A nanobody against a bacterial CRM domain

A surface made of helices and loops poses a mixed chemical problem. Its hydrocarbon side chains are favorable to bury, but its carboxylates and backbone amides give up water at a cost that a partner must repay. The site considered here, on a CRM domain-containing protein from Gammaproteobacteria, had both characters, with aliphatic residues and glutamates in its helices and small, often polar residues in its loops.

The target sequence was: MAISNEQRKAYRAIGHQLNPIVTIASNGLTEGVIEELNRALDDHELIKIKVSVGDRELKKEVIAEVLKISKAELVQQIGNTALLIRRNPKAKPNLSNLKRL

The starting binder, a nanobody, was: QVQLVETGGGLVQTGGSLRLSCKASGRTSGVNTLGWFRQAPGKERDFVAKINTADGGTTYADSVKGRFTISRDNASNMVYLLMNNLKPEDTAVYYCAASLLKLRGPLSVSQVNYWGQGTQVTVSS

Backbone model:
């Protein structure tokens, strides 16, 4: 399900202030990284990740795979960071980056 | 992009052996898993074996354990499937597969990022 342009703009505004919470590096998408990614999305809904894989085309492929396995949507990609959204109706307000909106 | 080309398929009698080869080329630096699937007529693609490109860890489907061996040559970007004691139920098109994922256990079809075109293996009684 695609997010609207208005939603995307709002998410980008929030995301500007976020620090990366999950890093994907040369070891790639391991079970540990995937578990960490899903936990971060469950808790915070809107997260920033860092993808440091050393090759621009590989970075694009890794981000695409992240979206596929997490079922998150891509809000924005700048350099080595990607802003991801996956809503969770059970997210706690004090953990979600979106509940004060 | 990763290209995978399989060779080594053919007709073999029950109890025989065959070695499949797969040449991986292109942007292979992100590939963390190489493996083999097979598809029998009227069935879906089934996992056969995989090998992790970094640590060499292998996983096999239960139906082929002890009979098949996956191996890899990093220098040539080749992955091999040595198939021993072949049975008629091993008849299938065998596909080389590549994944960006490094997971324990069998690889699912949805976790494969690149496929070869396949090579036919036919085991006659």
């Amino acid at each position: 399900m695609a997010i609207s342009n208005e939603q995307r703009k709002a998410y980008r505004a929030i995301g500007h202030q976020l620090n990366p919470i999950v890093t994907i590096a040369s070891n790639g998408l391991t079970e540990g990284v995937i578990e960490e990614l899903n936990r971060a999305l469950d808790d915070h809904e809107l997260i920033k990740i860092k993808v440091s894989v050393g090759d621009r085309e590989l970075k694009k492929e890794v981000i695409a795979e992240v979206l596929k396995i997490s079922k998150a949507e891509l809000v924005q990609q700048i350099g080595n960071t990607a802003l991801l959204i996956r809503r969770n109706p059970k997210a706690k307000p004090n953990l979600s980056n979106l509940k004060r909106l | 992009q990763v290209q995978l080309v399989e060779t080594g398929g053919g007709l073999v009698q029950t109890g025989g052996s065959l070695r499949l080869s797969c040449k991986a080329s292109g942007r292979t630096s992100g590939v963390n898993t190489l493996g083999w699937f097979r598809q029998a007529p009227g069935k879906e693609r089934d996992f056969v074996a995989k090998i992790n490109t970094a640590d060499g860890g292998t996983t096999y489907a239960d139906s082929v354990k002890g009979r098949f061996t996956i191996s890899r040559d990093n220098a040539s970007n080749m992955v091999y499937l040595l198939m021993n004691n072949l049975k008629p139920e091993d008849t299938a098109v065998y596909y080389c597969a590549a994944s960006l994922l490094k997971l324990r256990g069998p690889l699912s079809v949805s976790q494969v990022n690149y496929w070869g075109q396949g090579t036919q293996v036919t085991v006659s009684s």

All structures, and all judgments of whether binding rose, fell or held steady, were computed rather than measured. Numbering ran sequentially along each chain, without an antibody scheme. Each mutant was made from the running best and compared with it.

The first mutation, K102N, replaced a lysine in the binder's third complementarity-determining loop, CDR3. The lysine had no assignable partners, because the starting design could not be placed reliably on the target. Predicted binding was stronger, and the mutant became the running best. N102 hydrogen-bonded to the backbone of target N27, made a main-chain hydrogen bond with target L29 and lay against target T30. A short, neutral amide probably suited this close approach to a loop better than a long, charged chain.

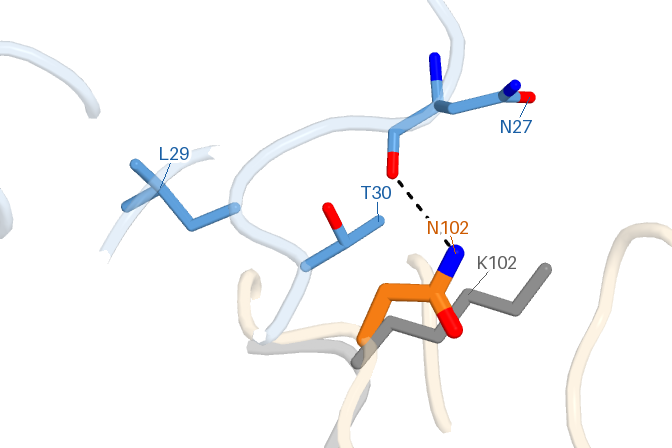
K102N beside target N27, L29 and T30, with the old side chain gray, the new one orange and target residues blue. Here and below, any dashes link polar atoms that lie close in one sampled model; only those that persist from model to model count as bonds in the text.

Q111E put an acid in place of a CDR3 glutamine that had no persistent contact with the target. The mutant was predicted to bind far more weakly and was discarded. No dependable arrangement of the complex emerged. Added negative charge may have been unwelcome near an acidic site, but no direct contact explained the loss.

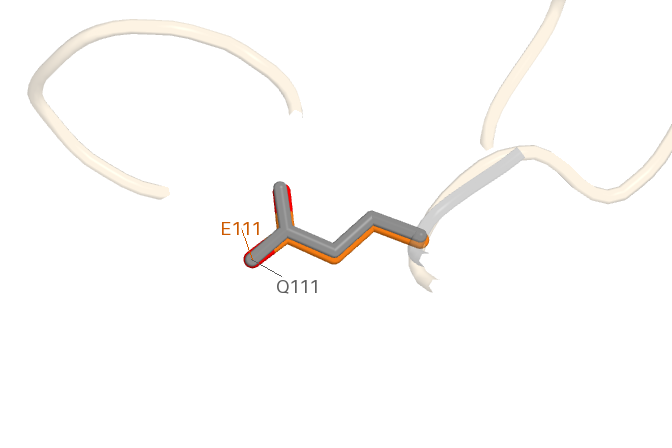
Q111E, with no target residue near enough to be drawn.

In CDR1, G30A added a methyl group to a glycine that grazed target L58. The mutation was predicted to impair binding, so the glycine stayed. A30 rested more fully against L58, but binder R27 lost its packing against target D55. The loop may have needed the compactness or backbone freedom of glycine more than the extra contact.

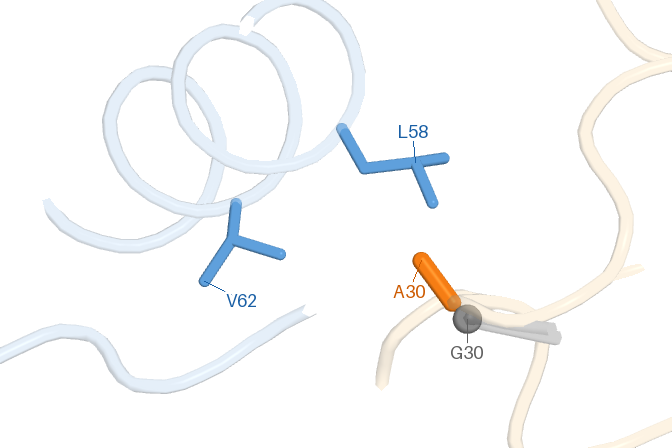
G30A with target L58 and V62.

S29N altered the neighboring CDR1 serine, which also just reached target L58. Predicted binding was essentially unchanged, and the mutation was not kept. N29 brushed target V53, D55 and L58, while binder R27 again ceased to pack against D55. These glancing contacts apparently brought no net benefit.

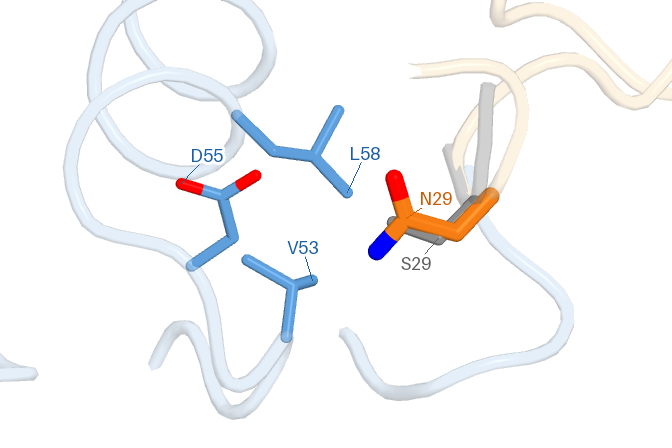
S29N with target V53, D55 and L58.

L101F exchanged a CDR3 leucine, which lay against target L29 and E65, for an aromatic residue. The mutant was predicted to bind far more tightly and became the running best. F101 kept both contacts and also reached the helical target residues I34 and I69. The larger ring probably filled a hydrophobic patch that leucine had only partly covered.

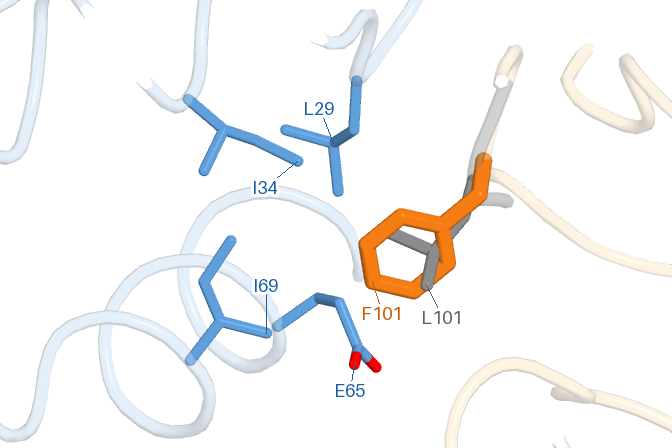
L101F with target L29, I34, E65 and I69.

The next mutant combined N102E and Y114G in CDR3. N102 had engaged target N27, L29 and T30, and Y114 had hydrogen-bonded to target E61. The pair was inferior by the score, and neither mutation was retained. E102 kept only the main-chain bond with L29, and G114 made no lasting contact. Elsewhere, binder R27 gained contact with target L58 and a salt bridge to E61, and binder N32 bonded to the backbone of target S26. A carboxylate cannot donate a hydrogen bond as an amide does, but the loss of the tyrosine could equally have been responsible.

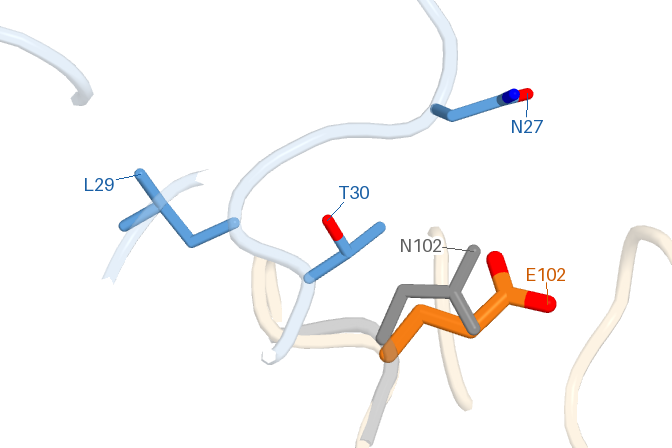
N102E with target N27, L29 and T30.

L100S placed a small hydroxyl-bearing residue where a CDR3 leucine had leaned on target E61. Predicted binding was much weaker, and the leucine was kept. The mutant had no well-defined position on the target. Serine probably offered too little nonpolar surface to cover this part of the helix.

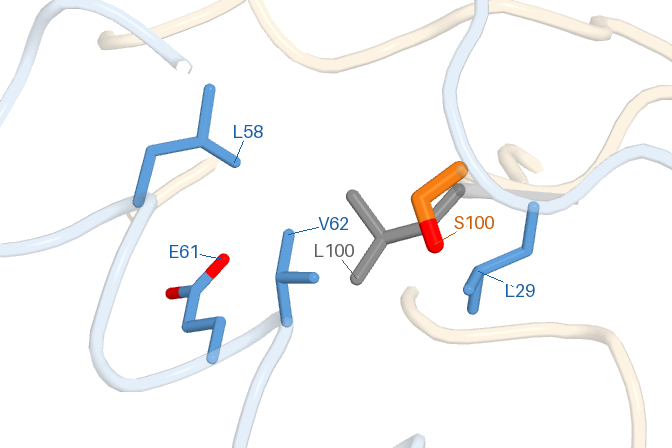
L100S, overlaid on the earlier design's pose, with target L29, L58, E61 and V62.

N32G removed a CDR1 side chain that lightly touched target S26, N27 and G28. This mutation was predicted to improve binding and was carried forward. G32 itself only skimmed N27, but contacts shifted elsewhere. The backbone of binder Q1 bonded to target D55, binder R27 settled against target G54, and binder S29 formed a main-chain hydrogen bond with that same glycine. The salt bridge from R27 to D55 was lost, as was the bond from binder Y114 to target E61. Glycine seemed to let CDR1 seat itself differently against the target loop.

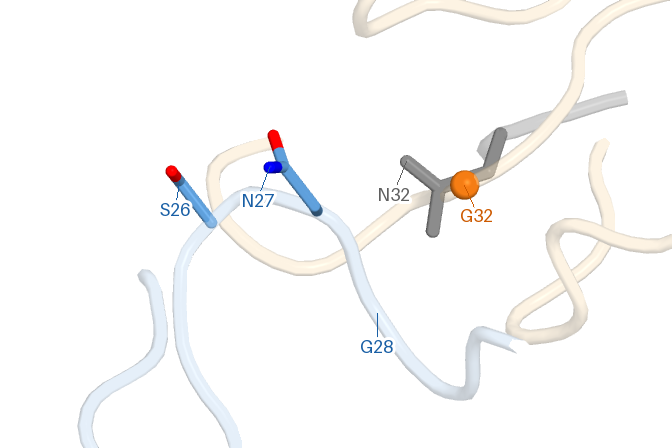
N32G with target S26, N27 and G28.

R104Y replaced a CDR3 arginine that lay against target E31 and formed a salt bridge with it. The mutant was about level by the score, and the running best stood. Y104 still rested on E31 and hydrogen-bonded to it through its own backbone. The salt bridge appeared replaceable, as ion pairs that compete with water often are.

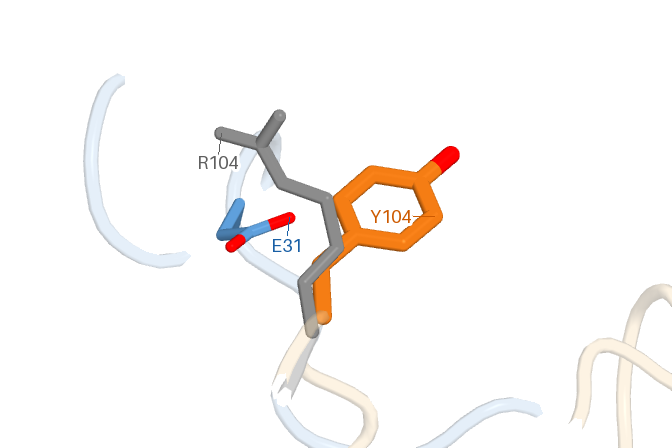
R104Y with target E31.

G32T introduced a branched side chain at the CDR1 glycine that skimmed target N27. The mutant was predicted to bind much more weakly and was set aside. T32 made only faint contact with target S26, N27 and G28. The contacts that binder Q1, R27 and S29 had gained with glycine disappeared. R27 regained its salt bridge to target D55 and met target E57, and binder Y114 bonded again to target E61. This reversal suggested that the seating of CDR1 depended on the glycine.

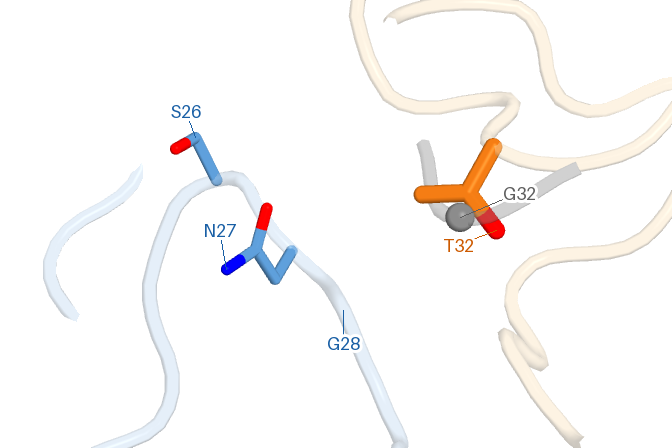
G32T with target S26, N27 and G28.

G32R put a long, cationic residue at the same glycine beside target N27. It was far inferior by the score, and G32 remained. R32 hydrogen-bonded to the backbone of target S26, but the surrounding contacts shifted exactly as with threonine. The new bond evidently did not repay the rearrangement.

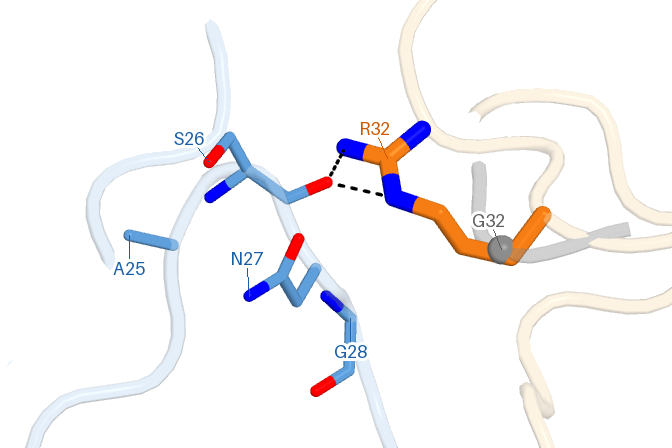
G32R with target A25, S26, N27 and G28.

N102W substituted an indole for the CDR3 amide at the position that bonded to target N27 and L29 and touched T30. The mutation was predicted to impair binding severely and was dropped. The complex could no longer be modelled with confidence. Like lysine and glutamate, tryptophan probably could not reproduce the fit of a short hydrogen-bond donor against the target backbone.

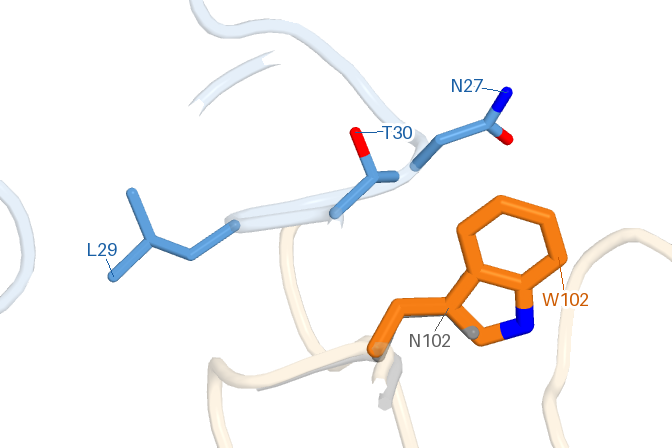
N102W with target N27, L29 and T30.

F101L and L103I were made together in CDR3. F101 had contacted target L29, I34, E65 and I69, and L103 had covered target T30 and E31. Predicted binding was far weaker, and both mutations were rejected. L101 no longer reached I34 or I69, and I103 kept only E31. Binder L100 lost target L58 and gained E65, while the backbone of binder S110 bonded to target K68. The earlier single mutation at position 101 pointed to the missing ring as a likely cause, but the share of L103I was unresolved.

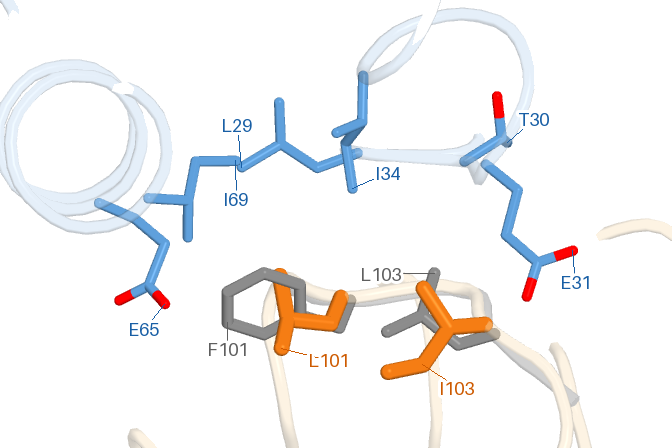
F101L and L103I with target L29, T30, E31, I34, E65 and I69.

Another double mutant joined A54G in CDR2 with R104Y in CDR3. The alanine had rested against target N27, and the arginine had paired with target E31. The mutant was superior by the score and became the running best. Binder G54 only grazed N27, and Y104 bonded to E31 through its own backbone. Because R104Y alone had been neutral in the same background, the gain probably required A54G, either by itself or together with the tyrosine. The contacts did not show why.

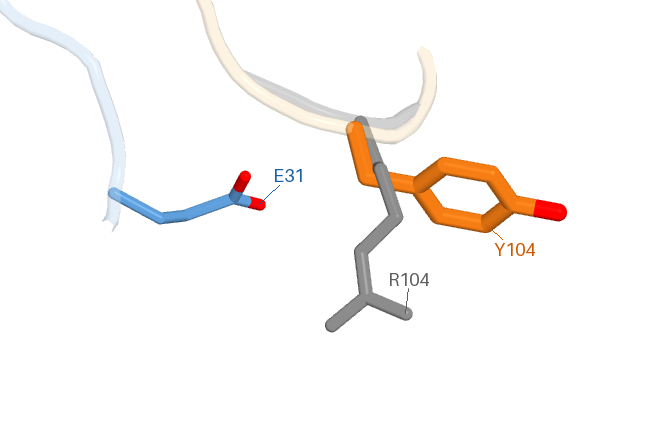
R104Y with target E31.

G32W placed the largest side chain at the CDR1 glycine, which now lightly touched target N27 and G28. The mutant was predicted to bind more weakly and was not adopted. W32 bonded to the backbone of target S26 and spread over target S26, N27, G28, L58 and V62. Binder R27 moved to target L58 and E61, and the glycine-associated contacts of binder Q1, R27 and S29 vanished again. Broad packing may have softened the penalty seen with threonine and arginine without cancelling it.

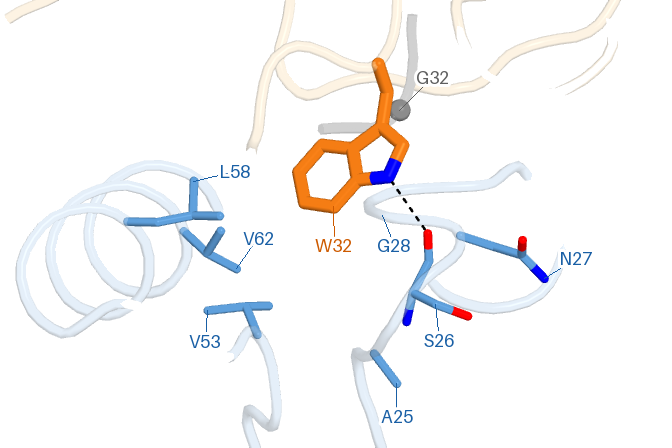
G32W with target A25, S26, N27, G28, V53, L58 and V62.

G30R changed a CDR1 glycine that by this stage shared a main-chain hydrogen bond with target S26. Predicted binding was much weaker, and the running best was unchanged. No trustworthy placement of the binder was found. Together with the alanine result, this suggested that the loop tolerated a side chain here poorly, especially a large one.

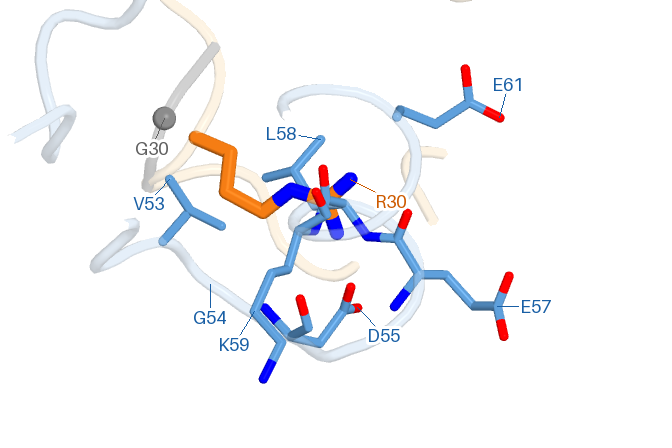
G30R, overlaid on the earlier design's pose, with target V53, G54, D55, E57, L58, K59 and E61.

The best design overall carried N32G, A54G, L101F, K102N and R104Y. It was predicted to bind far more tightly than the starting nanobody, and its interface was modelled with confidence.

Its sequence was: QVQLVETGGGLVQTGGSLRLSCKASGRTSGVGTLGWFRQAPGKERDFVAKINTGDGGTTYADSVKGRFTISRDNASNMVYLLMNNLKPEDTAVYYCAASLFNLYGPLSVSQVNYWGQGTQVTVSS

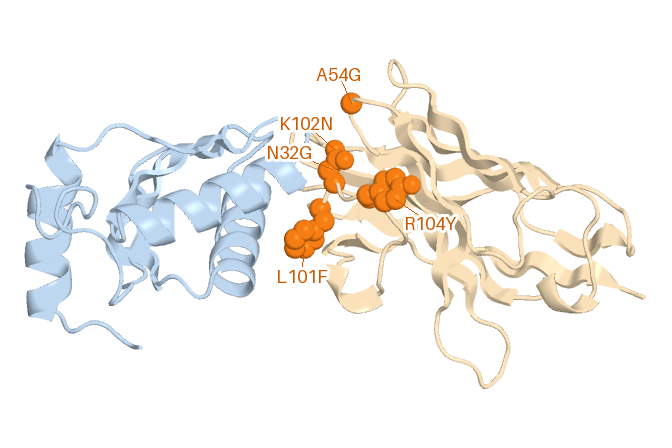
The whole final complex, with the target pale blue, the binder pale orange and the side chains that differ from the start as orange spheres.

The predictions favored an interface carried by binder positions 100 to 103 of CDR3. Position 100 called for a nonpolar side chain, with leucine covering target L58, E61 and V62 while its backbone bonded to target L29. Position 101 did best with an aromatic ring that reached target I34 and I69, and position 102 with a short amide that bonded to the target loop at N27. Binder L103 covered target T30 and E31, although it was never varied alone, and position 104 accepted arginine or tyrosine. Around this core, binder T53 met target N27, binder N113 bonded to target E65, and binder Y114 lay against target L58.

In CDR1 the predictions favored glycine at positions 30 and 32, apparently so that the binder's main chain could bond to target S26 and G54. Glycine was also preferred at binder position 54, at least alongside Y104. The changes to avoid were side chains at 30 or 32, a small polar residue at 100, a bulky or charged residue at 102, and an acid at 111. In these models, additional contacts were of little value when they displaced the close fit of backbone to backbone.